# Side-chain edits in a nanobody against a polymerase beta nucleotidyltransferase domain

The target was a polymerase beta nucleotidyltransferase domain-containing protein from Geobacteraceae.

Target sequence: MIHADKEKLKRELVAALAVDENVEKIVIFGSFTRSATPHDMDVAVFCDSKDDYLTLALALRRKLRSLSNVIPIDLLPVTVPYDPASVFLQEINKGEVVYEKRH

Starting nanobody, numbered sequentially along the chain: QVQLQESGGGLVQPGGSLRLSCAASGRTFSSYAMSWFRQAPGKEREFVAVAFPLTSIAFYADSVQGRFTVSRDDAKNTVYLQMNSLKPEDTAVYYCAIQRGFGREDGAEYWGQGTQVTVSA

The two are predicted to dock like this:
């Protein structure tokens, strides 16, 4: 049942995170994007924040507590500005953008 | 002031394995991504791997994908690079670095002194 409802999972992810004004973009990457029955969700959250990685990661994980009970979530905060040509962003750039803040 | 000390390099035969360590002092690195780079003689320094706090997500250069594994022990302020199936092309000085931010153009903020890995028959 869980895996048949990927669109609901995406909506819940966005609803939990997009309330934060510092969240600029949310990307789901990895096997979730390729599987009809994903076992986990890899999520990159692009943030305009001066907090260090750990502070950001813990705050975002707290927002996703309920959704994490439904599917395991691996979370990766990425601070803006960023280098889109960065090697480690290559895998994230292949992902699905599920939210992007308009200005 | 932060200091990074790599260790574990050496001479190894093709197909062999080595495990590199990078210990940090003067700063708790549990808040930062940690990366490995390498530089062969006459070549530019190239990215090898990066590990992040609080996640099993890791990224690798295509040339080492499937052969190298990066990991971290935040209690010991140490990041590791397990290198398997080593090839002569892996011969280089290996450096660890603390990443200032994720996605920033300059990336690395502090660098270690490096440890030599030589893969030769």
């Amino acid at each position: 049942m869980i895996h048949a409802d990927k669109e609901k999972l995406k909506r819940e992810l966005v609803a939990a995170l997009a309330v934060d004004e510092n969240v600029e973009k949310i990307v789901i990457f990895g096997s979730f994007t390729r599987s009809a029955t994903p076992h986990d969700m890899d999520v990159a959250v692009f943030c305009d924040s001066k907090d260090d990685y750990l502070t950001l990661a813990l705050a975002l994980r707290r927002k996703l507590r309920s959704l994490s009970n439904v599917i395991p979530i691996d979370l990766l905060p990425v601070t803006v500005p960023y280098d889109p040509a960065s090697v480690f962003l290559q895998e994230i750039n292949k992902g699905e953008v599920v939210y992007e803040k308009r200005h | 002031q932060v200091q990074l000390q790599e260790s574990g390099g050496g001479l190894v035969q093709p197909g062999g394995s080595l495990r590199l360590s990078c210990a940090a002092s003067g700063r708790t690195f549990s808040s930062y991504a940690m990366s490995w780079f390498r530089q062969a003689p006459g070549k530019e320094r190239e990215f090898v791997a990066v590990a992040f706090p609080l996640t099993s997500i890791a990224f690798y250069a295509d040339s080492v994908q499937g052969r190298f594994t990066v990991s971290r022990d935040d209690a010991k302020n140490t990041v590791y690079l397990q290198m398997n199936s080593l090839k002569p092309e892996d011969t280089a000085v290996y450096y660890c670095a603390i990443q200032r931010g994720f996605g920033r153009e300059d990336g690395a903020e502090y660098w270690g002194q490096g440890t030599q890995v030589t893969v030769s028959a």

All structures and binding effects here are model predictions, and experiments might show otherwise.

1. The first candidate changed Ser30 to Arg in CDR1, where the serine only grazed the target's Leu54. Predicted binding was essentially unchanged, and the starting design remained the incumbent. Arginine made the same glancing contact, while the binder's Val50 lost touch with target Phe88. This peripheral position probably left room for a long, flexible side chain without offering it a partner.

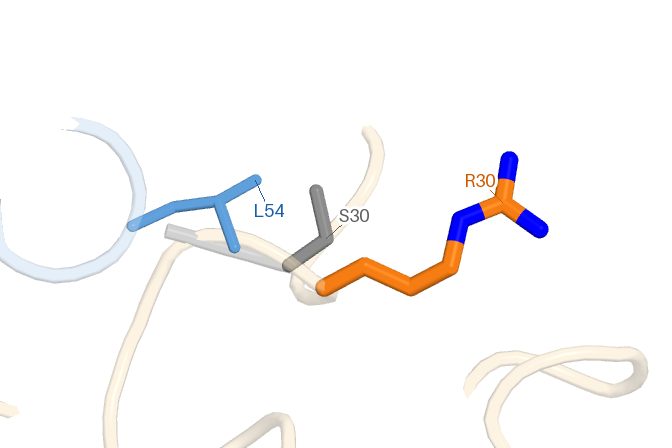
Ser30 to Arg beside target Leu54, with the old side chain in gray, the new one in orange and target residues in blue. Each close-up shows one of several predicted models, with close polar atoms joined by dashes; the text follows the consensus of the predictions, so the two can differ.

2. In CDR2, the edit Thr55 to Leu replaced a residue that hydrogen-bonded to the target's Asp74. The calculation disfavored it. Leucine lay against target Asp74, Leu75 and Leu76, and the binder's Ile57 lost its contact with Leu76. A larger, nonpolar side chain beside a carboxylate was probably a poor exchange for a hydroxyl.

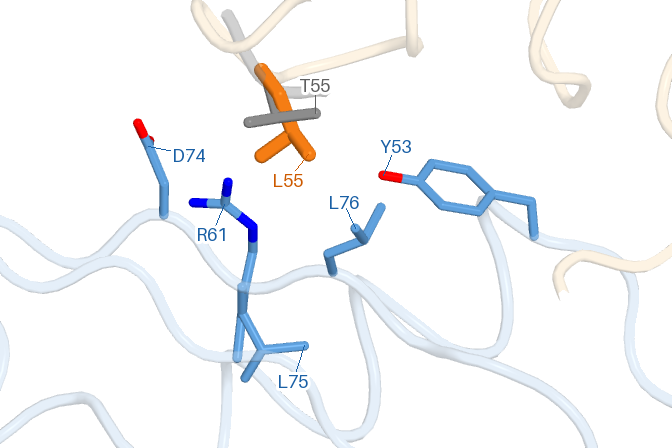
Thr55 to Leu, with target Tyr53, Arg61, Asp74, Leu75 and Leu76.

3. Two CDR2 edits came together, Val50 to Asn and Phe52 to Met. The valine had rested on target Phe88, and the phenylalanine on target Tyr53 and Leu76. This candidate underperformed in silico. Both replacements kept those partners, although the binder's Ile57 again parted from Leu76. An amide may have suited the nonpolar surface poorly, or methionine may have filled it less well than a ring, but the two effects were not separated.

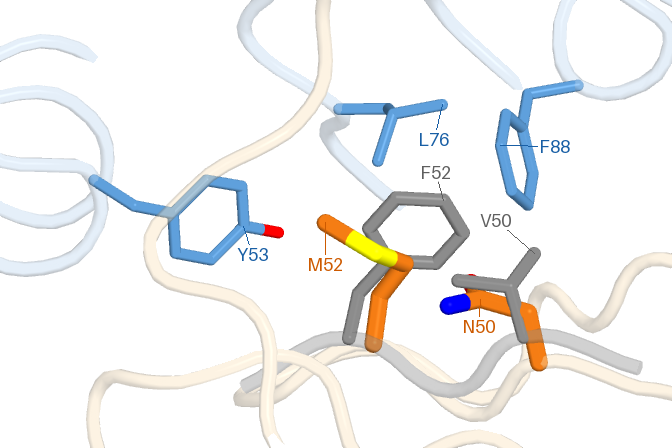
Val50 to Asn and Phe52 to Met, with target Tyr53, Leu76 and Phe88.

4. The binder's Leu54 sat in CDR2 against Leu54 and Leu58 of a target helix. With the edit Leu54 to Tyr, predicted affinity stayed about level, and the incumbent was retained. Tyrosine contacted target Tyr53 and Leu54, and a backbone hydrogen bond to Arg61 appeared. However, the contact with Leu58 was gone, as was that between binder Phe52 and target Tyr53. Gains and losses may have cancelled.

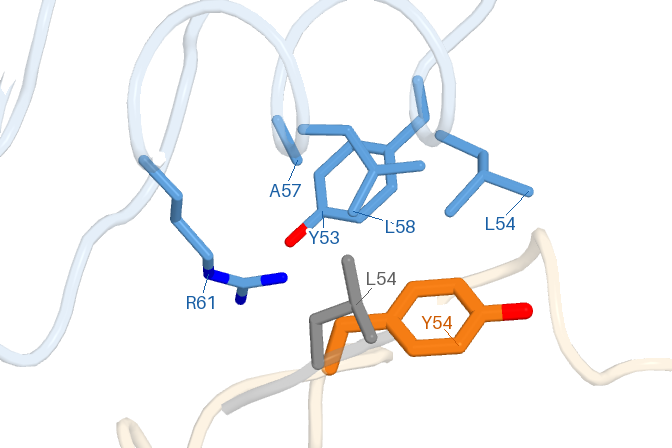
Leu54 to Tyr, with target Tyr53, Leu54, Ala57, Leu58 and Arg61.

5. The next candidate combined Phe102 to Tyr with Glu105 to Asp in CDR3. Phe102 had leaned on target Val78 and Phe88, whereas Glu105 had no lasting partner. The pair was predicted to be harmless, but no better than the incumbent, and was set aside. Tyr102 lay against target Tyr53 and hydrogen-bonded to its backbone, with a further bond between main chains at Thr79. Asp105 stayed unengaged. The loop apparently traded one set of contacts for a comparable one.

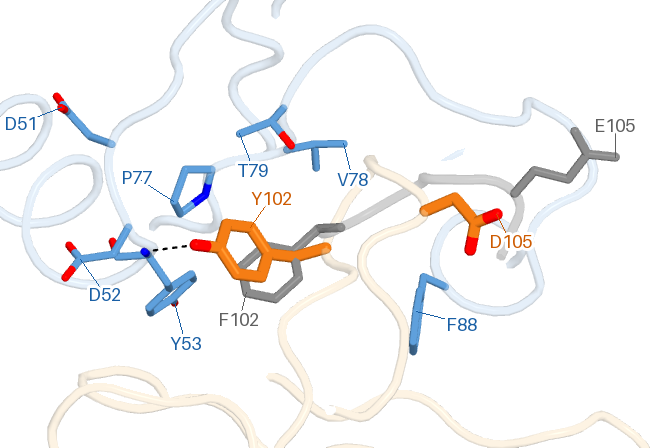
Phe102 to Tyr and Glu105 to Asp, with target residues including Tyr53, Val78, Thr79 and Phe88.

6. Ile57 to Asn in CDR2 was paired with Glu105 to Trp. The isoleucine had covered target Asp74 and Leu76, and the glutamate had been free. Predicted binding was weaker. Asn57 hydrogen-bonded to target Asp42 and Asp74, and Trp105 reached target Pro81. The new bonds may not have repaid the cost of stripping water from two carboxylates and uncovering Leu76, though the tryptophan could also have been responsible.

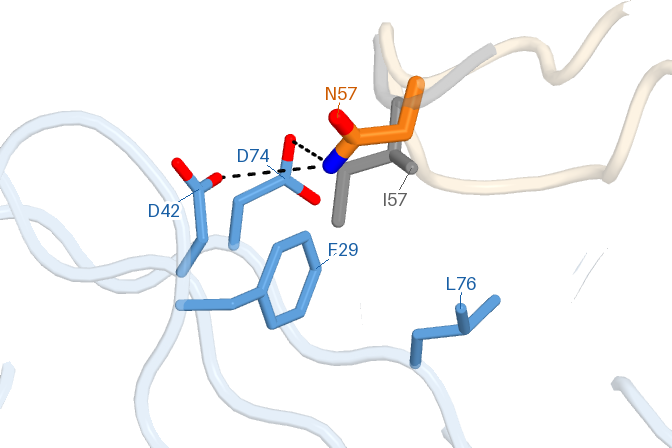
Ile57 to Asn, with target Phe29, Asp42, Asp74 and Leu76.

7. The edit Arg104 to Asn shortened a CDR3 residue that brushed target Pro81, Tyr82 and Asp83. Predicted affinity increased, and this candidate became the incumbent. Asparagine lightly touched target Asp83, Ser86 and Phe88. Elsewhere, binder Phe52 lost target Tyr53, and binder Thr55 lost its hydrogen bond to Asp74. The contacts did not readily explain the gain, although a shorter, neutral residue may have let the loop settle more comfortably.

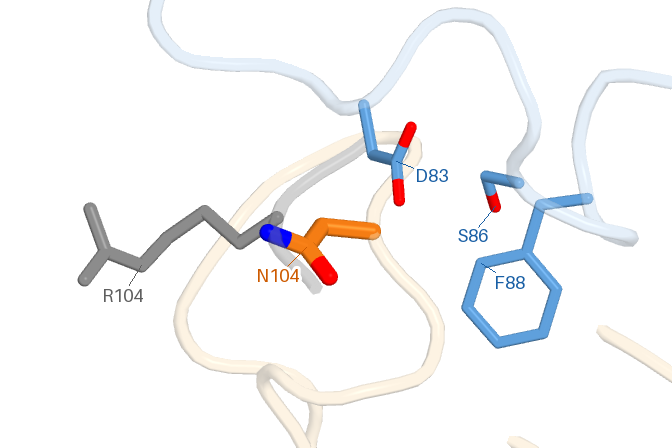
Arg104 to Asn, with the old binder laid onto the new pose and target Asp83, Ser86 and Phe88 drawn.

8. Ser31 to Gly in CDR1 accompanied Pro53 to Asp in CDR2. The serine had touched target Leu54, while the proline had lain against target Tyr53 and shared a backbone hydrogen bond with it. The calculation favored the pair, and both edits were carried forward. Gly31 only skimmed target Tyr53 and Leu54, and Asp53 kept the backbone bond. The binder's Phe52 gained target Phe88, and its Phe102 gained Ile92. Greater loop freedom may have seated these rings better, but neither edit could be credited alone.

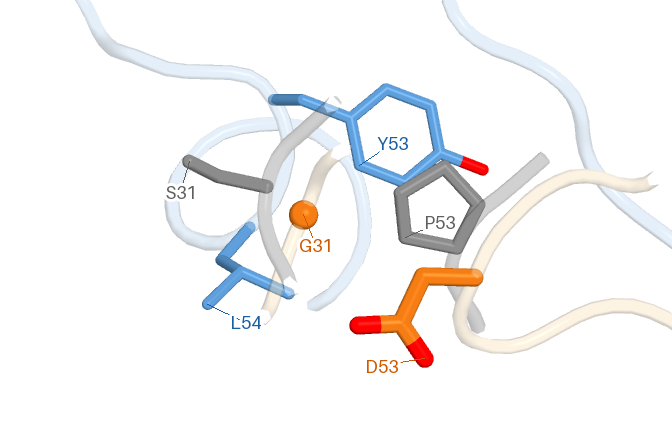
Ser31 to Gly and Pro53 to Asp, with target Tyr53 and Leu54.

9. By now the binder's Thr55 made only faint contact with target Tyr53, Asp74 and Leu75. The edit Thr55 to Tyr was predicted to be very harmful. The candidate could not be placed on the target with confidence, so no new contacts could be assigned. Taken with the earlier leucine result, this suggested little room for bulk here, however lightly the threonine touched.

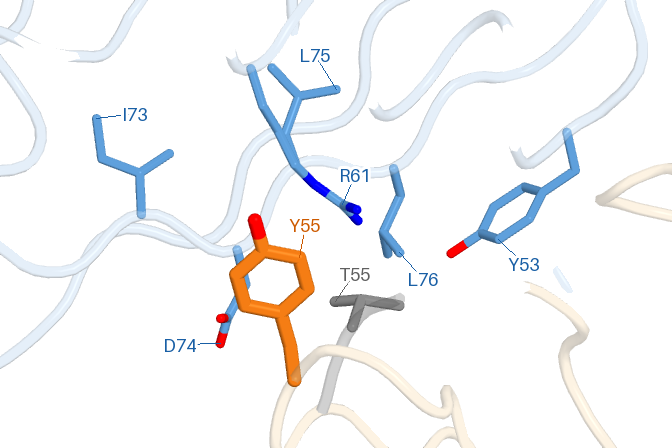
Thr55 to Tyr, with target residues including Tyr53, Arg61, Asp74 and Leu75.

10. This candidate joined Ser30 to Pro with Asn104 to Ala. Ser30 still grazed target Leu54, and Asn104 had come to rest against target Asp83 and Ser86. Predicted affinity decreased. Proline sat more firmly on Leu54, while alanine contacted target Phe88 in place of the two polar residues. Either a stiffened CDR1 or the loss of a polar fit in CDR3 could have accounted for the decline.

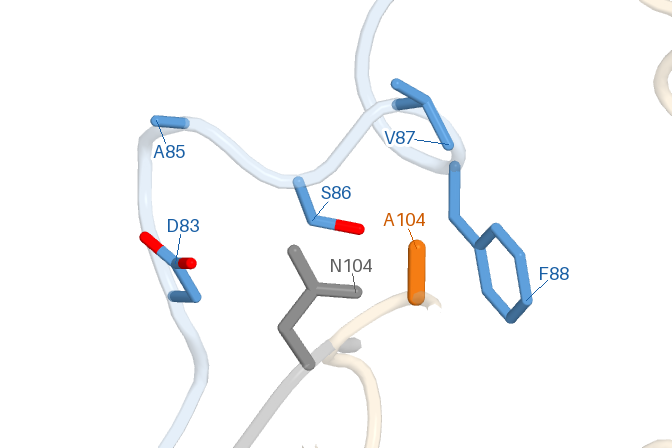
Asn104 to Ala, with target Asp83, Ala85, Ser86, Val87 and Phe88.

11. Thr55 to Ser and Phe59 to Leu trimmed two CDR2 side chains. Thr55 was only lightly engaged, but Phe59 spanned target Phe29, Leu76, Phe88, Glu91 and Ile92. The incumbent outperformed this candidate in silico. Ser55 hydrogen-bonded to the backbone of target Leu75, which binder Ile57 also reached, and binder Asp62 formed a salt bridge with target Lys94. Leu59, however, fell short of Leu76. Poorer filling of this hydrophobic patch was a plausible cause, although the serine may have contributed.

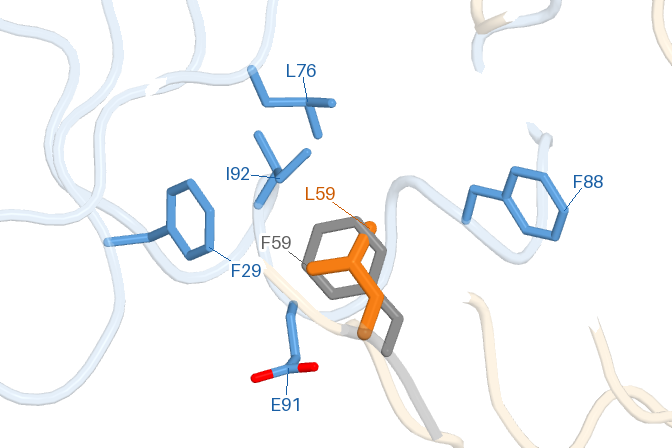
Phe59 to Leu, with target Phe29, Leu76, Phe88, Glu91 and Ile92.

12. The edit Asp106 to Asn removed a charge from a CDR3 residue with no persistent target contact. Predicted binding was stronger, and the candidate took over as incumbent. Asn106 also stayed clear of the target, but its neighbor Glu105 now lay against target Ser86 and hydrogen-bonded both to that residue and to the backbone of Val87. Binder Phe52 and Gln99 lost contact with target Phe88. The benefit was probably indirect, with the removal of an adjacent negative charge allowing Glu105 to take a new position.

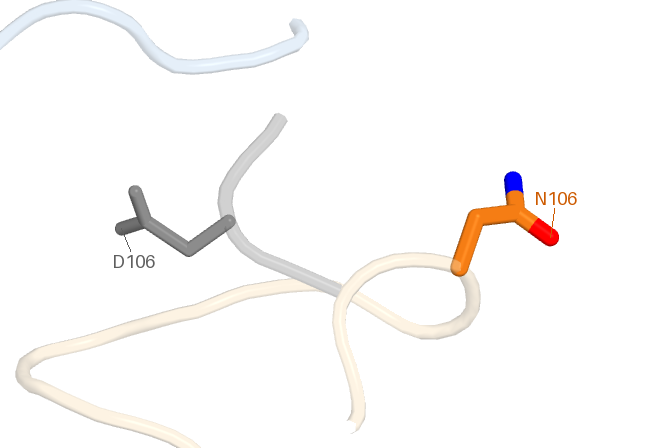
Asp106 to Asn, with the old binder laid onto the new pose and no target residue near enough to draw.

13. Leu54 to Phe altered the CDR2 residue that met target Leu54 and Leu58 and now had a backbone hydrogen bond to Arg61. The calculation strongly disfavored it. Phenylalanine kept that bond and touched target Tyr53, Leu54, Ala57, Leu76 and Pro77, but not Leu58. Binder Gln99 and Phe102 picked up target Phe88 and Tyr53, respectively. Meanwhile, binder Asp53 lost its bond to Tyr53, and Glu105 lost its bond to Val87 and its close fit against Ser86. Since tyrosine had been tolerated earlier, the ring may have disturbed an arrangement particular to this later incumbent.

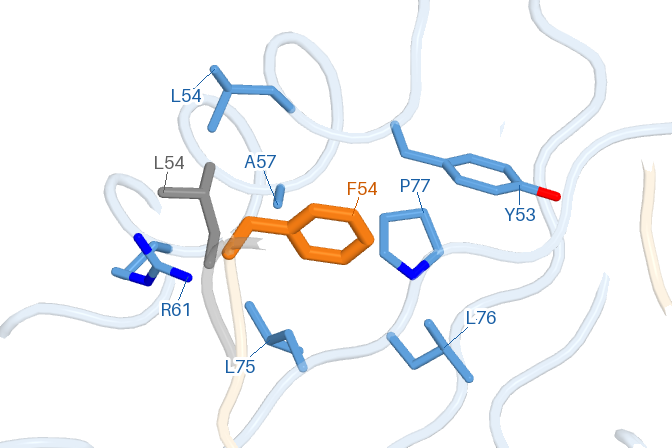
Leu54 to Phe, with target residues including Tyr53, Leu54, Ala57, Arg61 and Leu76.

14. The edit Glu105 to Asn replaced the CDR3 residue bonded to target Ser86 and the Val87 backbone. Predicted affinity fell sharply. Asparagine found no stable partner, and binder Phe102 left target Leu76, Phe88 and Leu89 for Asp52 and Tyr53. Binder Ile57 gained target Leu75. The glutamate's reach and charge had probably come to anchor the loop and hold Phe102 in place, a role it had lacked when aspartate was tried.

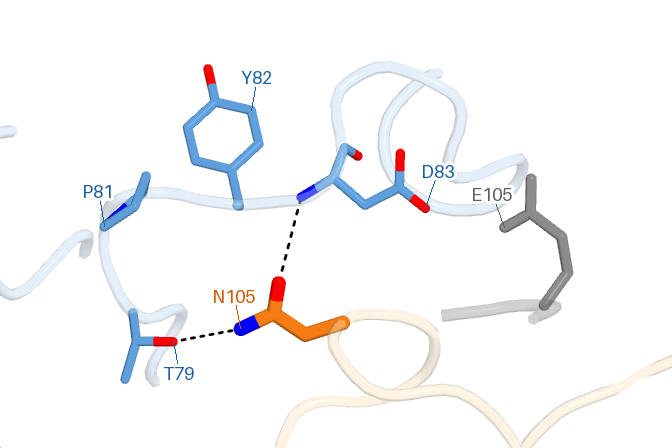
Glu105 to Asn, with the old binder laid onto the new pose and target Thr79, Pro81, Tyr82 and Asp83 drawn.

15. In CDR1, Gly31 to Ile added a branched side chain where glycine had skimmed target Tyr53 and Leu54. This candidate underperformed badly in silico. Isoleucine made no consistent target contact. Binder Tyr32 met target Tyr53, binder Phe52 and Gln99 returned to Phe88, and Glu105 loosened against Ser86. The loop may have needed a small residue, or a backbone shape that isoleucine adopts poorly.

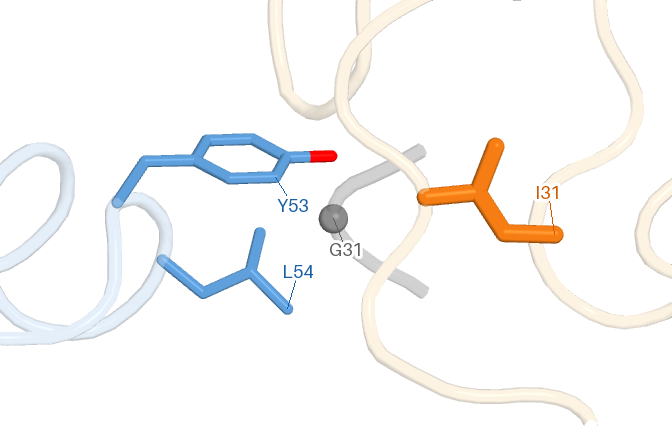
Gly31 to Ile, with target Tyr53 and Leu54.

16. Ser30 to Arg was combined with Glu105 to Tyr. The serine had brushed target Leu54, and the glutamate had held target Ser86 and Val87. Predicted binding was much weaker. Arg30 kept the glancing contact, but Tyr105 did not engage the target. Binder Phe102 lost target Leu89, while Ile57 gained Leu75. Because Arg30 alone had been neutral in the starting design, and asparagine at 105 had also been costly, loss of the glutamate was the likelier cause.

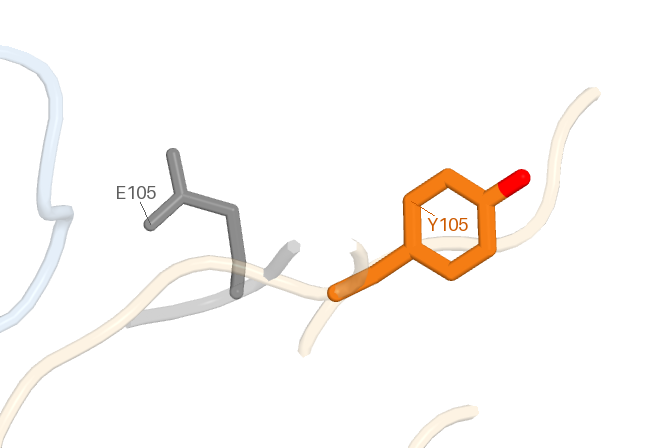
Glu105 to Tyr, with the old binder laid onto the new pose and no target residue within drawing range.

The best design was candidate 12, which carried Ser31 to Gly, Pro53 to Asp, Arg104 to Asn and Asp106 to Asn. Its predicted binding was far stronger than that of the starting design, and its interface was modelled with confidence.

Final sequence: QVQLQESGGGLVQPGGSLRLSCAASGRTFSGYAMSWFRQAPGKEREFVAVAFDLTSIAFYADSVQGRFTVSRDDAKNTVYLQMNSLKPEDTAVYYCAIQRGFGNENGAEYWGQGTQVTVSA

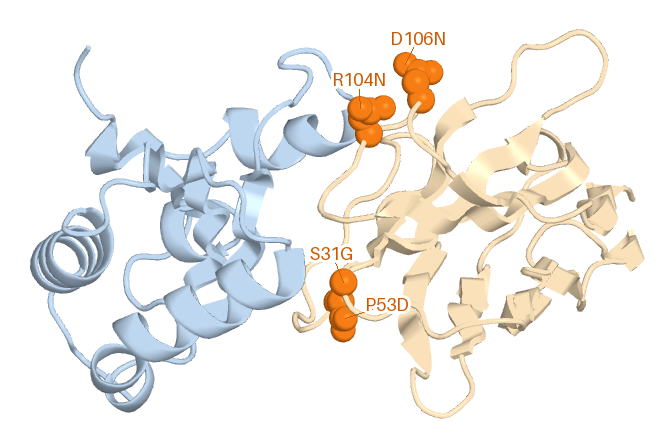
The final complex, with the target in pale blue, the binder in pale orange and side chains that differ from the start as orange spheres.

Against this target, the predictions favored nonpolar cover for the surface around its Leu76 and Phe88. The binder's Phe59 and Phe102 each spanned both residues and Ile92, supported by Phe47, Val50, Phe52 and Ile57. Smaller or more polar replacements at 50, 52, 57 and 59 appeared only in disfavored pairs, which made the case for keeping those residues suggestive. Leucine at binder position 54 suited the target helix, where an aromatic ring was at best neutral.

Around this core, the predictions favored a few well-placed polar groups: binder Ser56 at target Asp74, backbone bonds from binder positions 53 and 54 to target Tyr53 and Arg61, and above all Glu105 at target Ser86 and Val87. They also favored neutral asparagines at 104 and 106, and Gly31 together with Asp53. The binder's Asp62 remained near the like-charged target Glu91, a possible liability that was not tested. The changes to avoid were added bulk at binder positions 31 and 55 and replacement of Glu105 once it was engaged. Extra contacts at an edited site did not ensure stronger predicted binding, and the favored edits seemed to act mostly by letting existing side chains sit better.